# Design review of an antibody Fv against an ANTAR domain-containing protein

The target was an ANTAR domain-containing protein from Actinomycetes. Its site consisted mostly of helical surface, together with a short loop between helices.

Target sequence: MPDSSAAEAAVAGKATPGTGDTVEGPAAERVEELEELQDENAQLQEAVRSHAVVDQAIGVVIALGRLTPDQGWRVLREISQRTNVKLRDVARLLIDWARTGRLDDGIRTELEQQLGRVRSARDHA

Starting Fv: VH: EVQLVQSGAEVKKPGSSVKVSCKASGYTFSKYKMSWVRQAPGQGLEWMGEINLKYGLTYYAQKFQGRVTITADESTSTAYMELSSLRSEDTAVYYCARDNPDLGAMDYWGQGTLVTVSS VL: NFMLTQPHSVSESPGKTVTISCTRSSGSIIDGYIQWYQQRPGSAPTTVIYRDDKRPSGVPDRFSGSIDSSSNSASLTISGLKTEDEADYYCQSEDFESNETVFGGGTKLTVL

Predicted complex (target, then binder):
Amino acid sequence: MPDSSAAEAAVAGKATPGTGDTVEGPAAERVEELEELQDENAQLQEAVRSHAVVDQAIGVVIALGRLTPDQGWRVLREISQRTNVKLRDVARLLIDWARTGRLDDGIRTELEQQLGRVRSARDHA
Amino acid sequence: EVQLVQSGAEVKKPGSSVKVSCKASGYTFSKYKMSWVRQAPGQGLEWMGEINLKYGLTYYAQKFQGRVTITADESTSTAYMELSSLRSEDTAVYYCARDNPDLGAMDYWGQGTLVTVSS
Amino acid sequence: NFMLTQPHSVSESPGKTVTISCTRSSGSIIDGYIQWYQQRPGSAPTTVIYRDDKRPSGVPDRFSGSIDSSSNSASLTISGLKTEDEADYYCQSEDFESNETVFGGGTKLTVL
């Protein structure tokens, strides 16, 4: 983690880490590197989970409306925008509904409206 | 009539915290999302985060993750934003804004709270 | 992850028409609705356009919004300019990948 300084390929580090005891030099740099990698790994794992939740919700929506994946994405997006609920939460709520049969009336109403719009566009195209 | 009334201006030292309140009236508090947006002197609007009261969900902009906490007290119809580990670049006017699902827009804003961070 | 870029300033004479652009840096402008806010000096912002091209009650019809997917941009157009229109204008959209609300950098409109 520490900024390099002159002549510092593989050179001993600097900067005191923020632990409960004072650790300096190469050990401190190694601790900081581990913490950075753990933070980065956690962020990457969250991104993977978030994309999977949205993808699963798209699957629910395309099954309900016999839609293409792109149409399913657009339905999720419209629900999110019209209900003021962030997309990831719309996705989680729809997945929970698929498991439990319970869905907030506001979300369900908007889902039905958006599916109806897609069906109407097909019928009049 | 919808009103959002914020707490008064504050002067803070670096490293401290500030908690700004936003008292809502004239509408059903728990049906709307409340967003927090700040504006540094001479600068643009910057979204900090929000609380969706209908679903009990809170989101923070990545820039503020770990330093900002947004809460609400439904019994007093009051939202709060607390920003910790203040720095001089946190000097700004802090706004609360009601996010209206029928519009998908922030339709009512508080008057703003100036927070000045200086030694 | 995307930015909304607006010109820093625009100016025009009373009675004329001005257009303020809002260009999305990555992903498509049509992926999310665009809102526009007006902020007069010393005041909190107010909404002038929501969902790309809709006006809240009380906003005059000389304010209009539009989307141009070929330039990946949104525009706020103000016709019949009045001195009271002198303000800062911000576009806003949702970034669905980052789960964040994004504002444009703002445009100062001067009415000369």

All structures and outcomes here were computed by a predictive model, and none was measured in an experiment. Binder residues are marked HC (heavy chain) or LC (light chain), and unmarked residues belong to the target. Numbering is sequential along each chain.

In the starting model, the HC met the target loop of N84, V85 and K86, while the LC lay against the helix bearing W73, R77, E78 and Q81. Both chains formed salt bridges to K86, through HC E50 and LC E94.

## The N84 loop and its surroundings

Regarding the target, the HC Y55S + LC S98D mutant was predicted to be a far worse binder than the starting design. HC Y55 had rested against V85, D104 and I107 and hydrogen-bonded to D104, whereas LC S98 only grazed R88. The mutant could not be placed reliably. Serine may have been too small to cover that partly hydrophobic patch, although neither mutation was tested alone.

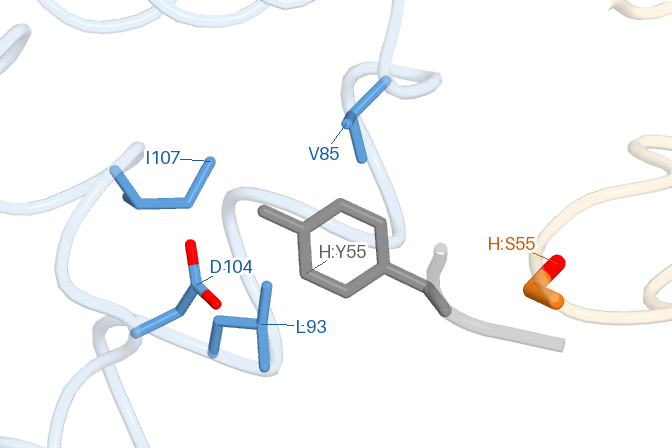
HC Y55S beside target V85, D104 and I107, with the old side chain gray, the new one orange and target residues blue. The close-ups each come from a single predicted structure, whose polar contacts are dashed; the text follows the consensus of the predictions, so the two can differ.

For HC N52D + HC G104N + LC G32E + LC S98W, the model expected binding to fall steeply. HC N52 had hydrogen-bonded to the N84 backbone, and the other positions made only glancing contact. No dependable pose emerged. Aspartate lacks asparagine's donor group, and replacing the glycines could have crowded the surface near Q81.

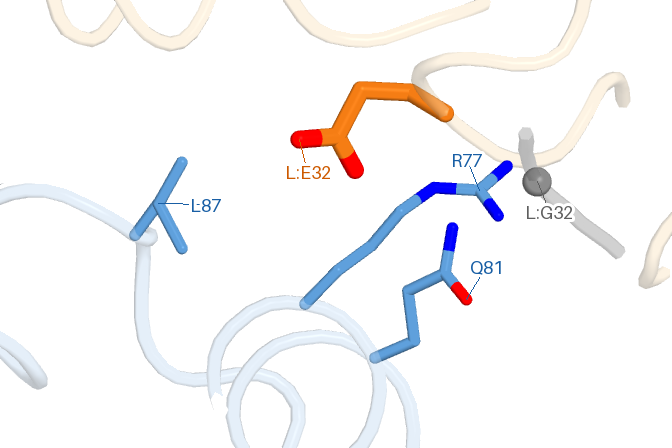
LC G32E with target R77, Q81 and L87.

Once the binder took on HC K33A, its predicted engagement with the target was enhanced. The lysine had leaned on N84 and bonded to its backbone, but sat close to the positive charge of K86. Alanine only brushed N84, while new hydrogen bonds joined HC Y59 to the K86 backbone and LC Y33 to R82. Relief of repulsion probably outweighed the lost bond. This mutant became the running best.

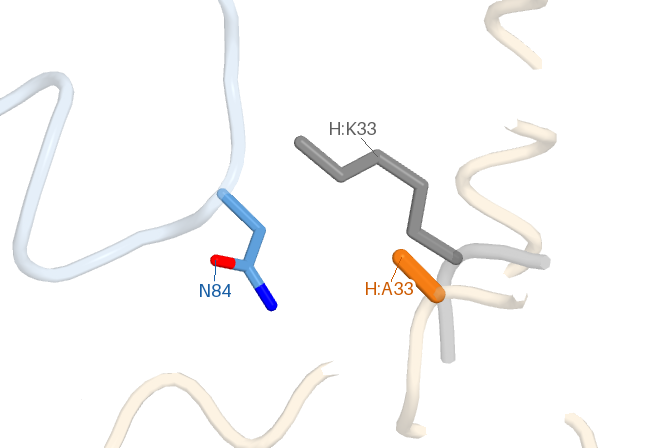
HC K33A next to target N84.

## The helical face from W73 to R82

After HC Y59R + HC N100Y + LC Y33V + LC F96S, the binder showed a large loss in computed affinity relative to the running best. HC Y59 had held K86 and D89, LC Y33 had engaged E78, Q81 and R82, and LC F96 had covered R77, Q81 and L87. HC N100 had scarcely reached N84. Without a trustworthy pose, removal of those aromatic contacts was only a plausible cause.

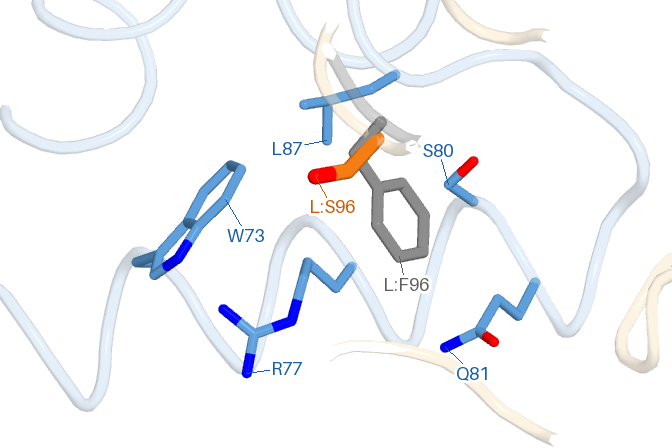
LC F96S, laid onto the earlier design's pose, with target W73, R77, Q81 and L87.

With LC F96Y + LC N99G, the modelled complex seemed just as tightly bound. The tyrosine kept R77 and L87 and touched W73 in place of Q81. The glycine gave up packing against K86 and R88 but made a backbone hydrogen bond to K86. Gains and losses elsewhere appeared to balance, and the pair was not kept.

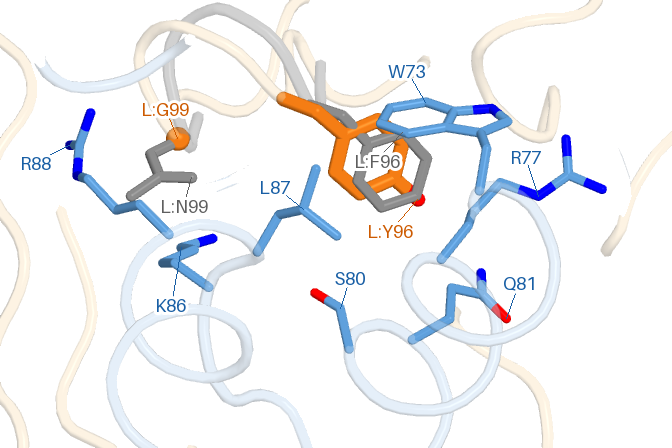
LC F96Y + LC N99G among target W73, R77, K86, L87 and R88.

The HC K54R + LC Y33H + LC E97S + LC T101Q mutant was predicted to be a much worse binder than the running best. HC R54 gained a salt bridge to D104. However, LC H33 lost the hydrogen bonds to Q81 and R82, LC S97 lost those to H51 and R88, and LC Q101 lost the one to K86. The new bridge apparently could not offset losses spread across the LC.

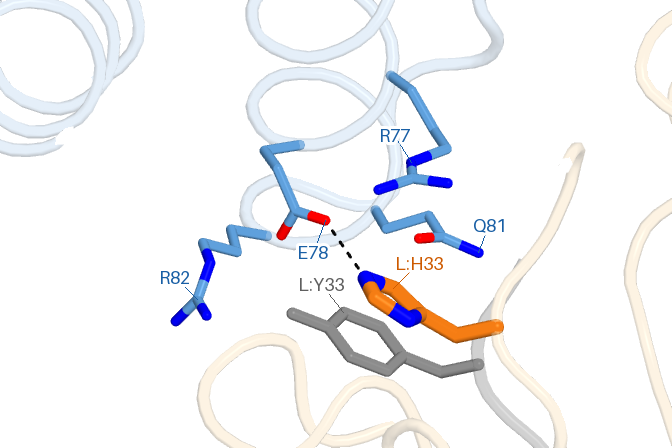
LC Y33H facing target R77, E78, Q81 and R82.

## The two sides of the loop

For LC G32M + LC N99Q, the model expected binding to rise. Glutamine preserved the packing against K86 and R88 and added hydrogen bonds to R88 and D89, presumably through its longer reach. Methionine lightly touched W73, R77 and L87, where glycine had skimmed Q81. The individual contributions were not separated, and both mutations entered the running best.

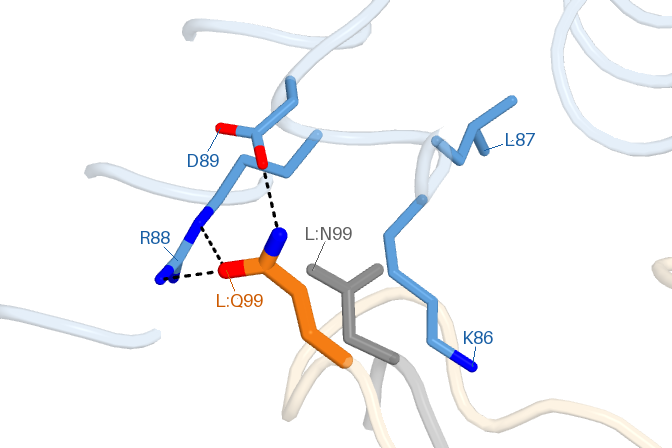
LC N99Q with target K86, L87, R88 and D89.

When the binder took on HC Y59E + LC Y33E, its modelled engagement was severely impaired. The tyrosines had hydrogen-bonded to D89 and E78 respectively, and each glutamate now put a negative charge beside that same acid. LC E33 gained a salt bridge to R82, but the bridge from HC E50 to K86 disappeared. Charge repulsion was a likely contributor.

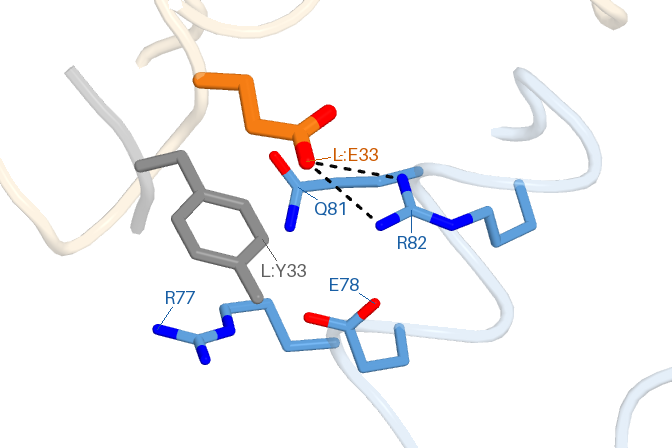
LC Y33E facing target R77, E78, Q81 and R82.

After LC F96Y alone, the binder showed parity in predicted affinity with the running best, which stayed unchanged. The ring still lay against V54, W73 and L87, though no longer against H51. This largely hydrophobic patch seemed to tolerate the added hydroxyl without rewarding it.

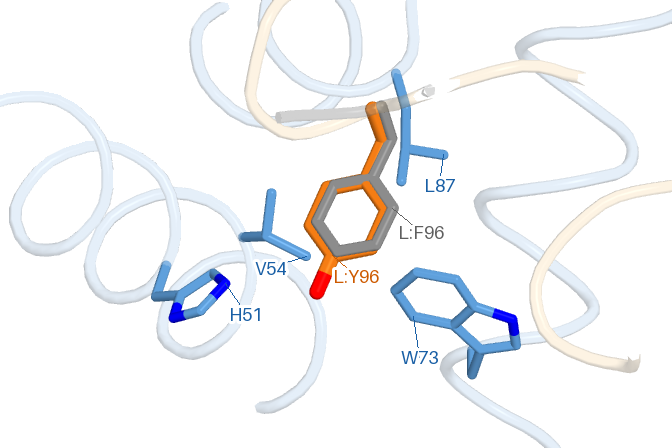
LC F96Y among target H51, V54, W73 and L87.

With HC P101F, the modelled complex seemed far more loosely bound. Proline had fitted against R82 and N84 and made a backbone hydrogen bond to Q81. Phenylalanine contacted R82, T83 and N84 but lost that bond, and LC Q99 lost its bond to R88. The compact, rigid proline may have maintained a CDR-H3 shape that a bulky ring could not.

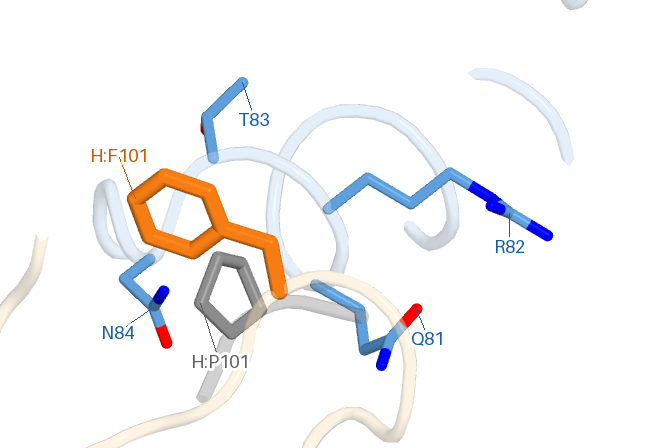
HC P101F against target Q81, R82, T83 and N84.

The HC A33K + HC D99T + LC M32D + LC Q99T mutant was computed to be a far worse binder than the running best. It restored the lysine that had sat near K86 and shortened the side chain bonded to R88 and D89, either of which could have hurt. HC D99 had bonded to N84 through its backbone, and LC M32 had made only faint contact. The model found no convincing arrangement to inspect.

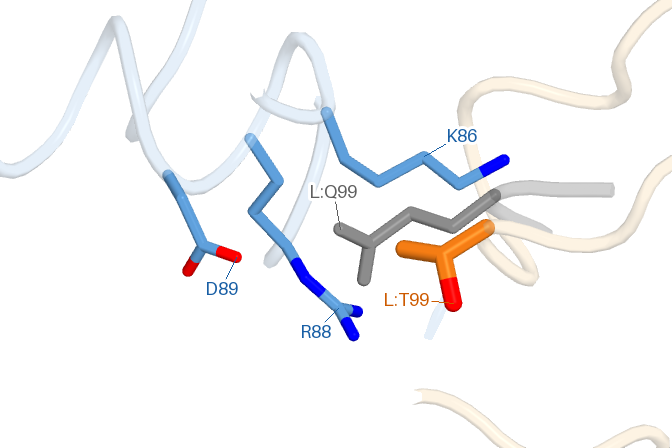
LC Q99T with target K86, R88 and D89.

For HC D99N + HC L103I + LC I34V + LC F96Y, the model expected binding to rise, and all were carried into the running best. HC N99 kept the backbone bond to N84, HC I103 still grazed Q81, and LC V34 likewise made no lasting contact. LC Y96 retained V54 and L87 but left H51 and W73, and LC Q99 lost its bond to R88. These contacts did not explain the gain. Since LC F96Y alone had been neutral, the benefit probably required at least one of the other mutations.

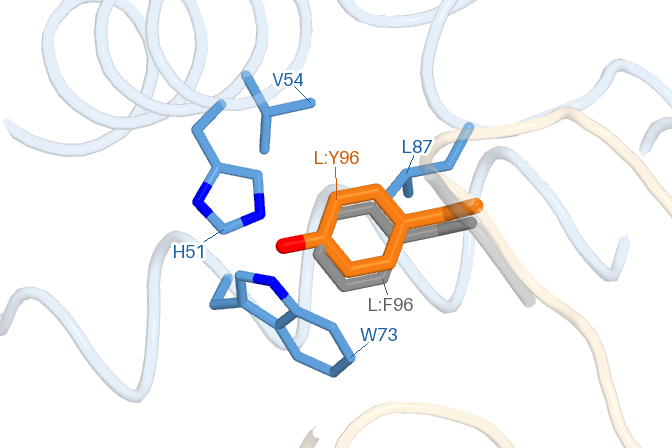
LC F96Y with target H51, V54, W73 and L87.

## K86 and the outer patches

Once the binder took on HC Y55D + LC D31M + LC R51Y + LC E94Q, its predicted engagement was greatly impaired. HC Y55 had covered V85, D104 and I107, and LC D31 had touched W73. LC R51 and LC E94 had formed salt bridges to E78 and K86 respectively. No reliable pose was found, but removing those charges and placing an acid near D104 were all plausible liabilities.

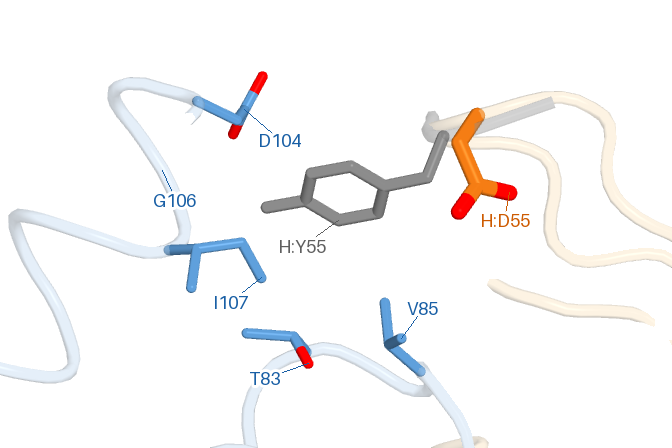
HC Y55D, laid onto the earlier design's pose, with target V85, D104 and I107.

After LC D31Y + LC Q99Y, the binder showed a loss in computed affinity. LC Y31 stayed against W73 and added a backbone hydrogen bond to it. LC Y99 gained a backbone bond to K86 but gave up glutamine's contacts with R88 and D89. Nearby, LC Y96 left V54 and LC E97 lost its bond to R88, suggesting that CDR-L3 had shifted.

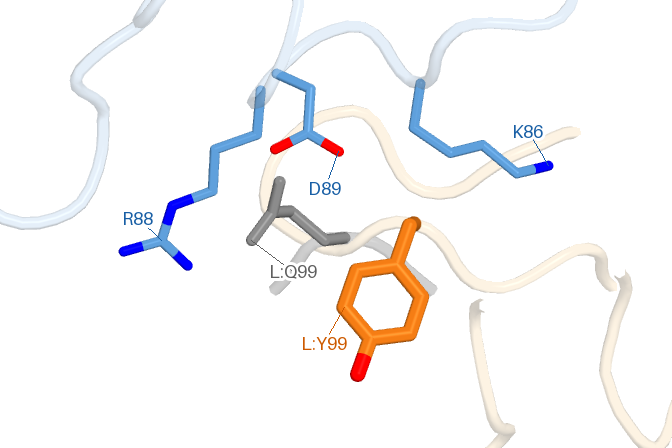
LC Q99Y beside target K86, R88 and D89.

With HC Y59W + LC D31I + LC E97L + LC Q99Y, the predicted complex seemed much more loosely bound. HC Y59 and LC Q99 had both hydrogen-bonded to D89, LC E97 had bonded to H51 and R88, and LC D31 had rested on W73. The mutant's placement was uncertain. Bulkier or less polar side chains may have suited this hydrogen-bond network poorly.

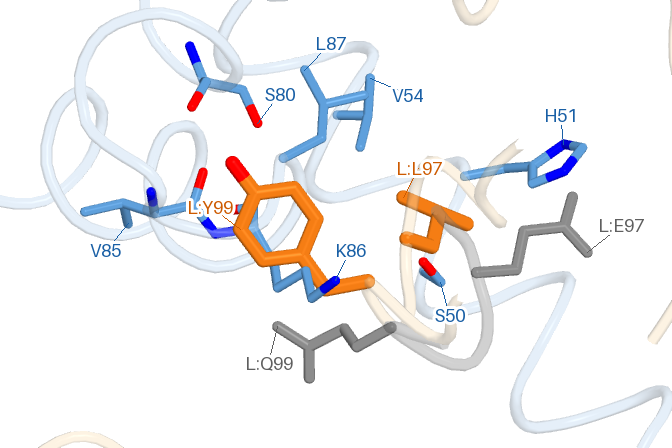
LC E97L + LC Q99Y, laid onto the earlier design's pose, with target H51, V54, K86 and L87.

The HC E50D + HC P101L + HC D102P + LC I30T mutant was predicted to be a worse binder than the running best. HC D50 kept the K86 salt bridge, LC T30 kept the backbone bond to R77, and HC P102 brushed R82 instead of Q81. HC L101 touched T83 and N84 but lost the Q81 bond, while the bonds from HC N99 to N84 and LC R51 to Q81 also went. The resemblance to HC P101F suggested, without proving, that losing that proline mattered again.

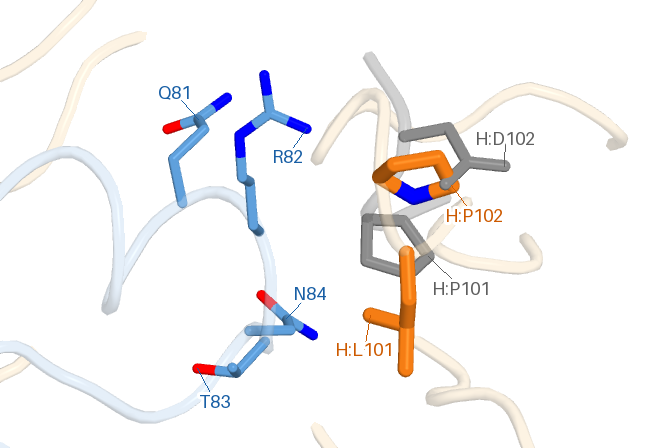
HC P101L + HC D102P against target Q81, R82, T83 and N84.

## The whole interface

The best design overall carried HC K33A + HC D99N + HC L103I + LC G32M + LC I34V + LC F96Y + LC N99Q. It was predicted to bind far better than the start, with a confidently modelled interface.

Final Fv: VH: EVQLVQSGAEVKKPGSSVKVSCKASGYTFSKYAMSWVRQAPGQGLEWMGEINLKYGLTYYAQKFQGRVTITADESTSTAYMELSSLRSEDTAVYYCARNNPDIGAMDYWGQGTLVTVSS VL: NFMLTQPHSVSESPGKTVTISCTRSSGSIIDMYVQWYQQRPGSAPTTVIYRDDKRPSGVPDRFSGSIDSSSNSASLTISGLKTEDEADYYCQSEDYESQETVFGGGTKLTVL

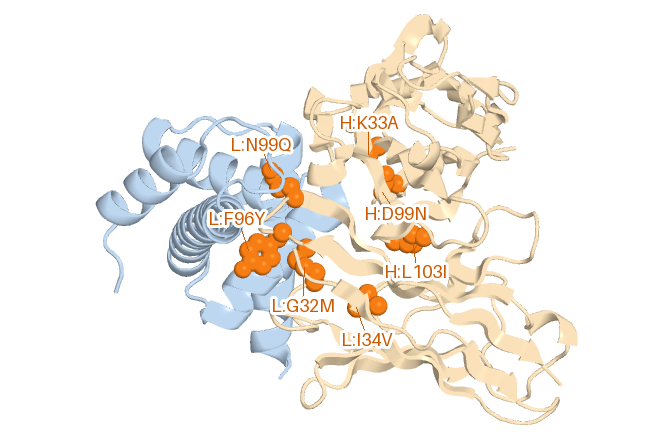
The final complex, with the target pale blue, the binder pale orange and side chains that differ from the start as orange spheres.

The predictions favored acidic partners for K86 at HC 50 and LC 94, with small, neutral alanine at HC 33. Around N84 and Q81, they favored keeping asparagine at HC 52 and, on firmer evidence, proline at HC 101. D89 was best served by neutral hydrogen-bond donors, tyrosine at HC 59 and glutamine at LC 99, while glutamate at LC 97 engaged H51. Aromatic rings covered the flanks: tyrosine at HC 55 over V85 and I107, tyrosine at LC 33 against E78, and either phenylalanine or tyrosine at LC 96 over V54 and L87.

The clearest predicted liabilities, each isolated by a single mutation, were lysine at HC 33 and phenylalanine at HC 101. Combined mutants also argued against placing acids beside E78, D89 or D104, shrinking the interface aromatics, or putting tyrosine at LC 99.